Binder mutations at the interface with a HIT family protein

Target, a HIT family protein: MEIPPHFHVVETAGWLVNHRMNSALPGYLMIGSKTDTTDLSDLSVNALAEFGPLLARAQSALKQELNAQRVYIGRYGHTPGYPIHFHVIPIYDWVEELFWKDARYRLLANFAEGPGETATDGAELTLFVWREFCERAIPPPITGPSVSEAIQLLRDTMVFPAL

Starting minibinder: QQFIWRFTKTQAEILLWVVRRRVRRANESGRVTIEIKVEYDPKRRILTITLKRSDGRTDTIIIEILDGHV

Predicted complex (target, then binder):
């Protein structure tokens, strides 16, 4: 699958970092392997060596340039024909505020009569991001930089020296 | 029917994992006992998660399964 260049953020020998094409959430990144394999153990030594620093740099850039409070990192898919890819999701205070205000995401706690929710469940918040910013036709209003502005800020910040 | 979700299969599996975890925590508290029933209609592509409390209350989460990948 070809990712349009205007979504590209940074590229290394083994990896491409791009803004997720189907995300209205600014700074939602994908880190994808250039190797057509589905098993991490099949990556070259060089690709594996690049990954940790690249991931740390992506997290740092999201926090410093876009003011993400946290960054969620996950690998979920193993669809045949798709190379290894990681989701790198910036969690902003304004997103978390929308999540806490949404009664649909409070229903399970209310039904269970559990103690008051005082901490965000990361898996639930990830589902909220997917539903509201990736699957929904008209996403919630964005606070801060747009998707295009986020891409440019991250390009300007993310420098990854050749190994 | 309070929730209608539109998720891929993987996203729906994560939702079910979240539901099961919250139900487990609730059951461990001893205040209620909650049972989960999961049903999938492949013709309609509808996953239904039904929660039933020991006092007879029920709630339902309905997920339309989308084609695609996460």
């Amino acid at each position: 699958m070809e990712i349009p260049p205007h979504f590209h953020v940074v590229e290394t020998a083994g990896w491409l970092v791009n803004h997720r094409m189907n995300s209205a959430l600014p700074g939602y990144l994908m880190i994808g392997s250039k190797t057509d394999t589905t098993d991490l153990s099949d990556l070259s030594v060089n690709a594996l060596a690049e990954f940790g620093p690249l991931l740390a740099r992506a997290q740092s850039a999201l926090k410093q340039e876009l003011n993400a409070q946290r960054v969620y990192i996950g690998r979920y898919g193993h669809t045949p024909g798709y190379p290894i890819h990681f989701h790198v999701i910036p969690i902003y205070d304004w997103v978390e505020e929308l999540f806490w205000k949404d009664a649909r995401y409070r229903l399970l706690a209310n039904f269970a009569e559990g103690p008051g929710e005082t901490a965000t469940d990361g898996a639930e918040l990830t589902l909220f991001v997917w539903r509201e910013f990736c699957e929904r036709a008209i996403p919630p209003p964005i606070t801060g930089p747009s998707v295009s502005e986020a891409i440019q800020l991250l390009r300007d910040t993310m420098v990854f020296p050749a190994l | 029917q309070q929730f209608i979700w539109r998720f891929t299969k993987t996203q729906a599996e994560i939702l079910l994992w979240v539901v099961r975890r919250r139900v487990r925590r609730a059951n461990e508290s001893g205040r209620v006992t909650i049972e989960i029933k999961v049903e999938y209609d492949p013709k309609r592509r509808i996953l239904t998660i039904t929660l039933k409390r020991s006092d007879g209350r029920t709630d339902t989460i309905i997920i339309e399964i989308l084609d695609g990948h996460v």

All structures and binding effects described here were computed, and none was measured in an experiment.

Design 1. The W17M variant showed essentially unchanged predicted binding. In the binder's helix, Trp17 had rested against target Ala123, whereas methionine only grazed it. That contact apparently contributed little, and the starting sequence remained the baseline.

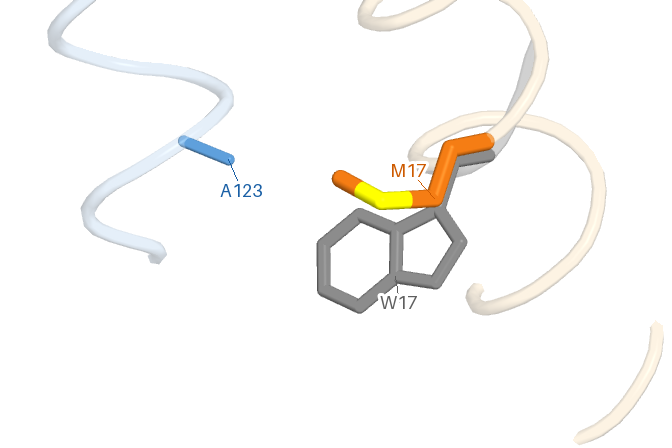
W17M beside target Ala123, with the old side chain in gray, the new one in orange and the target in blue. Here and below, any dashes link polar atoms that lie close in one sampled model; the text counts only contacts that most of the models share.

Design 2. D59L in the binder was expected to raise affinity greatly. On the fourth strand, Asp59 had lain against target Phe111, and leucine reached both Phe111 and Leu108. Burying a carboxylate against nonpolar groups is costly, so a hydrocarbon side chain probably suited this patch much better. Nearby, target Glu113 traded its salt bridge with binder Arg53 for bridges with Arg22 and Arg25, and Arg22 also met target Ala109. This design became the baseline.

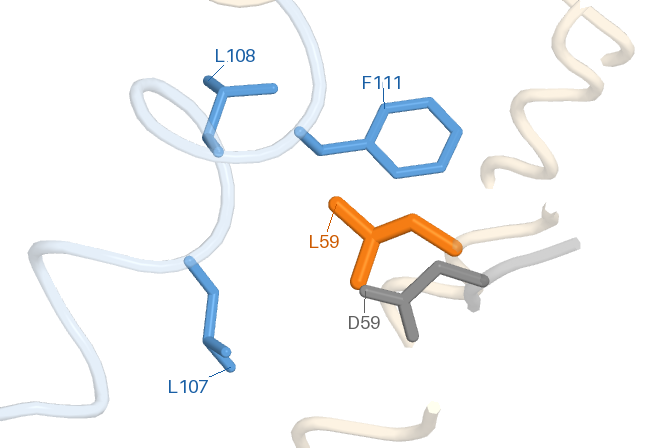
D59L with target Leu107, Leu108 and Phe111.

Design 3. With F7N and L66K together, modelled affinity rose relative to the baseline. On the binder's first strand, Phe7 had packed against target Leu127 and Arg131, while asparagine hydrogen-bonded to Arg131. In a binder loop, Leu66 had scarcely reached target Glu135, and lysine formed a salt bridge with it. Binder Trp5 and Gln11 gained contacts with target Arg104 and Leu127, respectively, although binder Ile4 lost a backbone hydrogen bond to Arg131. Either new polar pairing could have helped, but their effects could not be separated. Both mutations were carried forward.

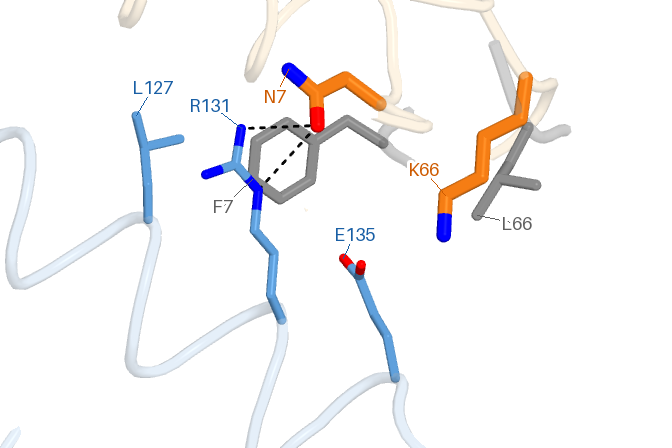
F7N and L66K with target Leu127, Arg131 and Glu135.

Design 4. The variant combining V18E and R22M showed poorer predicted binding. In the binder's helix, Val18 had touched target Glu124, and glutamate now put a negative charge near both that residue and Asp121. Binder Arg22 had formed salt bridges with target Glu113, Glu117, Asp121 and Glu124, whereas methionine kept only its packing against Leu108 and Ala109. Added repulsion and lost attraction were both plausible causes, and neither mutation was kept.

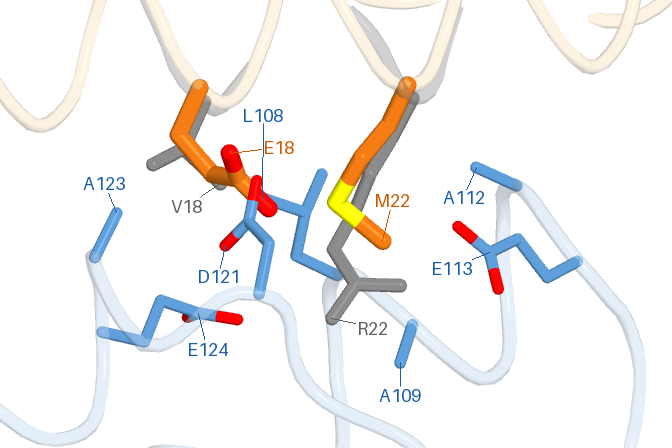
V18E and R22M with target residues including Leu108, Glu113, Asp121 and Glu124.

Design 5. R22K was expected to leave affinity about the same. Lysine retained the salt bridges to target Glu117 and Glu124 and the contact with Leu108, though it sat near the like-charged Arg106. Its bridges no longer included Asp121 or Glu113, but binder Arg53 and Arg57 paired with the latter. A positive charge on a long side chain seemed sufficient here. The baseline kept Arg22.

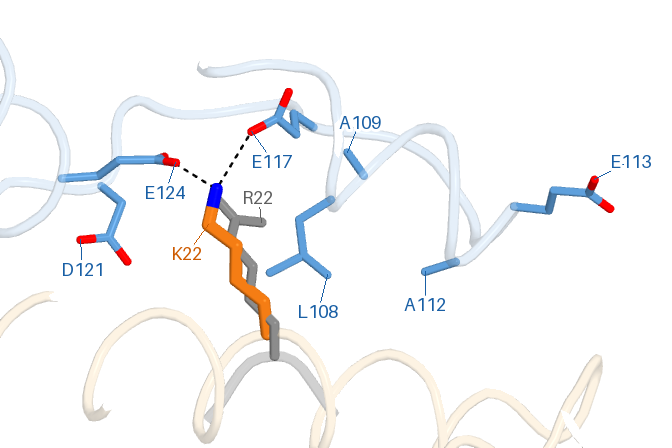
R22K with target residues including Glu113, Glu117, Asp121 and Glu124.

Design 6. With L59F, computed affinity was neither clearly raised nor lowered. Phenylalanine preserved the leucine's contacts with target Leu108 and Phe111 and extended to Leu107. The patch appeared to accept either an aliphatic or an aromatic partner without rewarding extra bulk, and the binder kept Leu59.

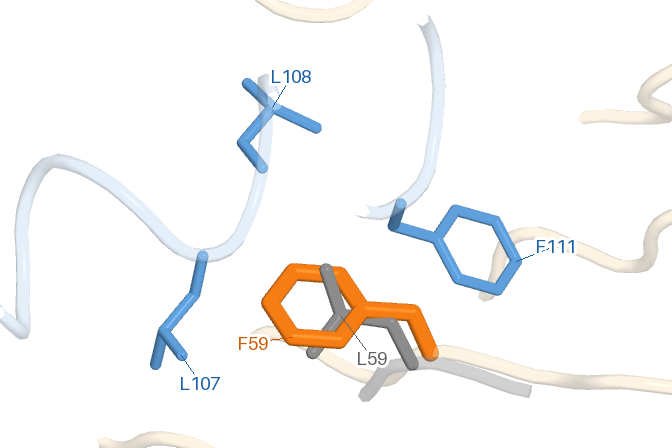
L59F with target Leu107, Leu108 and Phe111.

Design 7. The R22E variant showed weaker predicted binding and was set aside. Glutamate still touched target Leu108 but made none of the arginine's salt bridges. Binder Arg53 paired with target Glu113, while binder Leu59 lost contact with target Leu108. Read alongside the tolerated lysine, this single mutation suggested that the acidic surface favored a positive charge at binder position 22.

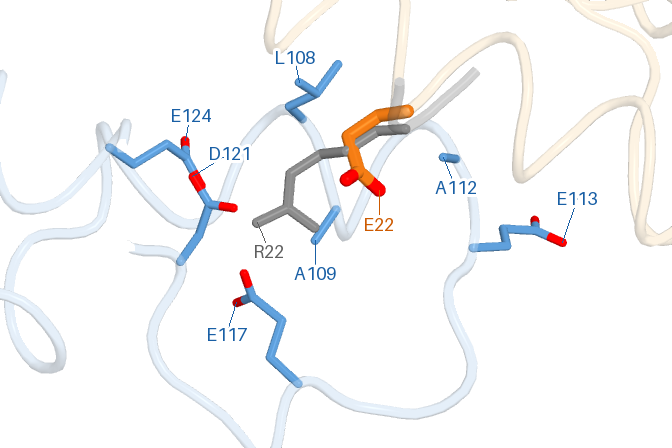
R22E with target residues including Leu108, Glu113, Glu117 and Glu124.

Design 8. V70D was expected to lower affinity. At the binder's C terminus, Val70 had nestled against target Tyr76 and Trp130, with its backbone hydrogen-bonded to target Arg20. Aspartate made only glancing contacts, probably because a charged side chain prefers water to these aromatic neighbors. Valine was retained.

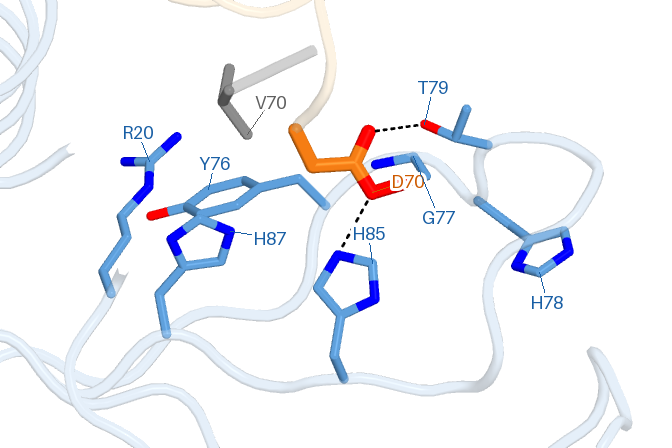
V70D with target residues including Arg20, Tyr76, His85 and His87.

Design 9. With T58L, modelled affinity stayed level with the baseline. On the binder's fourth strand, threonine and leucine alike only brushed target Phe111. Unlike its neighbor at 59, this position seemed poorly placed to use a more hydrophobic side chain, and the mutation was not adopted.

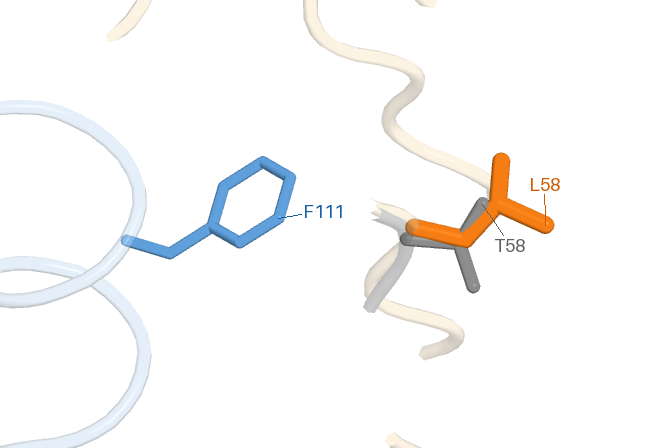
T58L with target Phe111.

Design 10. The V19M variant showed poorer computed binding and was dropped. Both side chains reached from the binder's helix to target Leu108, so that contact alone did not explain the result. However, binder Leu59 lost its hold on Leu108, and binder Arg22 lost target Ala109 and Glu113, with binder Arg53 and Arg57 taking up the glutamate. The longer methionine may have crowded its neighbors.

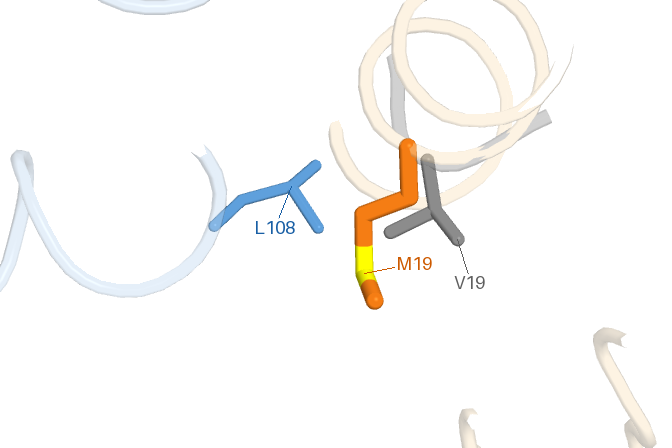
V19M with target Leu108.

Design 11. F3L was expected to raise affinity. On the binder's first strand, Phe3 had contacted target Leu107, and leucine lay against both Leu107 and Arg104. The smaller, branched side chain may have fitted better there, since an arginine's hydrocarbon stem can also serve as a packing surface. The mutation joined the baseline.

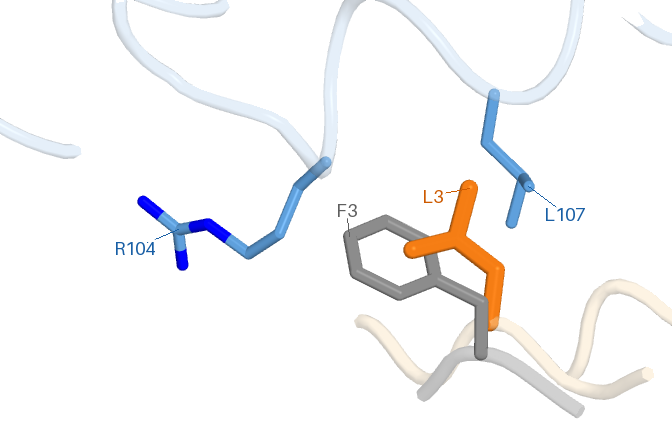
F3L with target Arg104 and Leu107.

Design 12. With R25K, predicted affinity hardly moved. In the binder's helix, Arg25 had formed a salt bridge with target Glu113, which lysine scarcely reached, and binder Thr10 also lost contact with target Tyr76. The bridge was perhaps dispensable because binder Arg22 engaged the same glutamate. The baseline was unchanged.

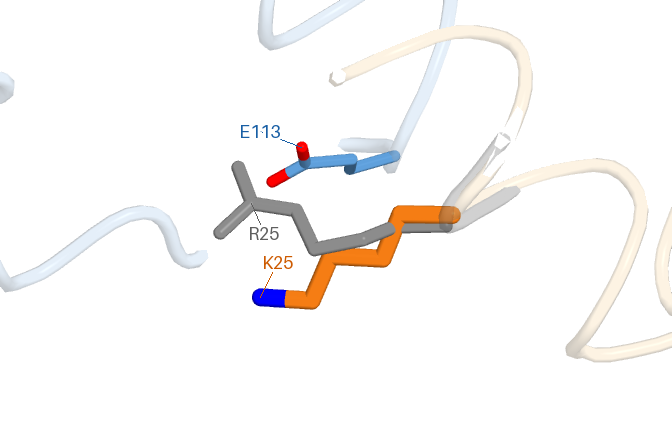
R25K with target Glu113.

Design 13. The variant carrying N7F and R22Y showed weaker modelled binding. Restoring binder Phe7 exchanged the hydrogen bond to target Arg131 for packing against Leu127 and Arg131. Binder Tyr22 lay along target Leu108, Ala109 and Ala112 and hydrogen-bonded to Glu124, but the arginine's salt bridges were gone. Losing that charge was a plausible cause, although the reversion at position 7 could also have mattered. Neither mutation was kept.

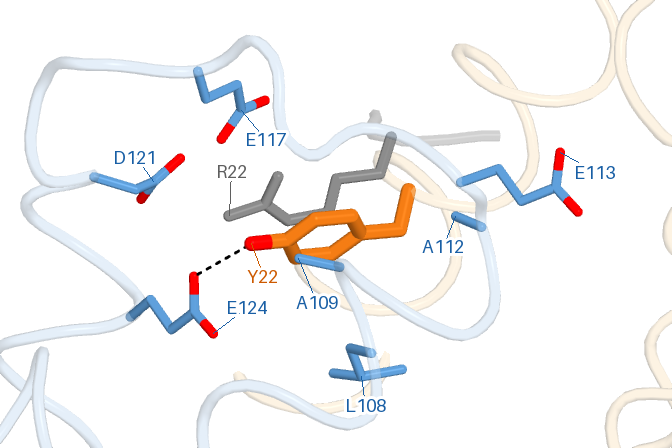
R22Y with target residues including Leu108, Ala109, Ala112 and Glu124.

Design 14. R22Y together with V70D was expected to lower affinity. Tyrosine again offered packing and a hydrogen bond to target Glu124 in place of salt bridges. Binder Asp70 made a backbone hydrogen bond to target His85 but gave up the valine's contacts with Arg20, Tyr76 and Trp130. Because V70D had been unfavorable alone, this design could not establish the tyrosine's own effect. The baseline stood.

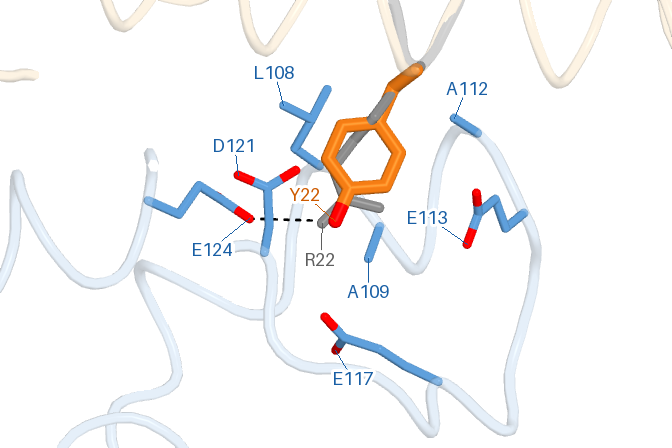
R22Y with target residues including Leu108, Ala112, Glu113 and Glu124.

Design 15. With R31K, computed affinity remained close to the baseline. From a binder loop, Arg31 had hydrogen-bonded to the backbone of target Ala112 and leaned on Glu113, whereas lysine found no lasting partner. These interactions appeared to add little, and the mutation was not carried forward.

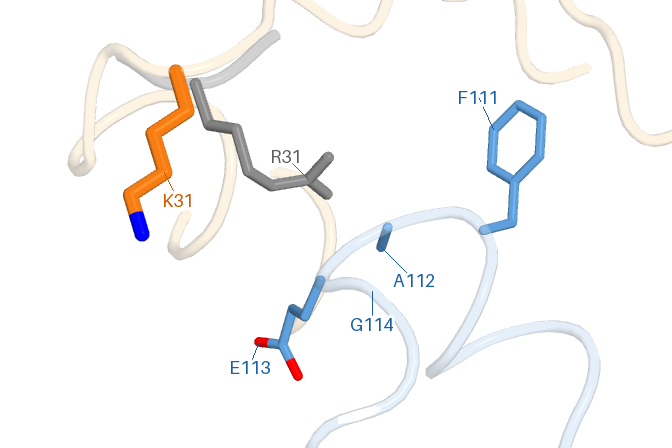
R31K with target Phe111, Ala112, Glu113 and Gly114.

Design 16. The T58W variant showed about the same predicted binding. Like threonine, the much larger tryptophan only skimmed target Phe111, supporting the inference that binder position 58 lay at the margin of the interface. Threonine stayed.

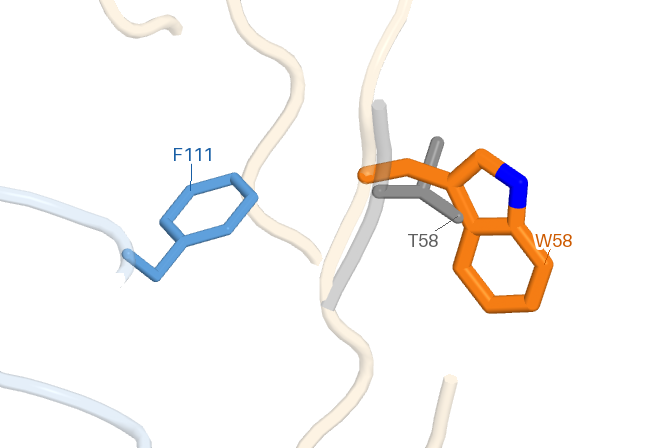
T58W with target Phe111.

The best design overall was design 11, which carried F3L, F7N, D59L and L66K and was predicted to bind far better than the starting minibinder.

Its sequence: QQLIWRNTKTQAEILLWVVRRRVRRANESGRVTIEIKVEYDPKRRILTITLKRSDGRTLTIIIEIKDGHV

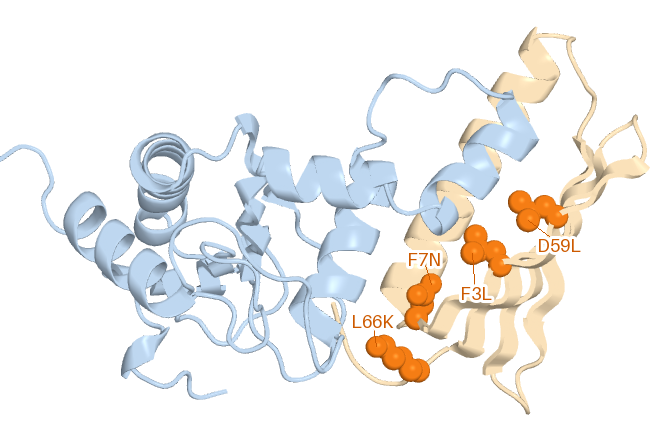
The final complex, with the target in pale blue, the binder in pale orange and side chains that differ from the start as orange spheres.

The predictions favored a binder that covered the target's nonpolar patch at Leu107, Leu108 and Phe111 with well-fitted hydrophobic side chains. Binder position 59 gave the largest gain, with leucine or phenylalanine preferred to aspartate. Bigger was not necessarily better, as leucine was favored over phenylalanine at position 3 and valine over methionine at 19. At position 70, valine suited target Tyr76 and Trp130.

Opposite the target's acidic Glu113, Glu117, Asp121 and Glu124, the predictions favored arginine or lysine at binder position 22. Binder Asn7 and Lys66, facing target Arg131 and Glu135, were favored as a pair, while positions 17, 25, 31 and 58 tolerated the mutations tried. The main thing to avoid was an acidic side chain at binder position 22, 59 or 70, and possibly at 18, where glutamate was tested only alongside another mutation.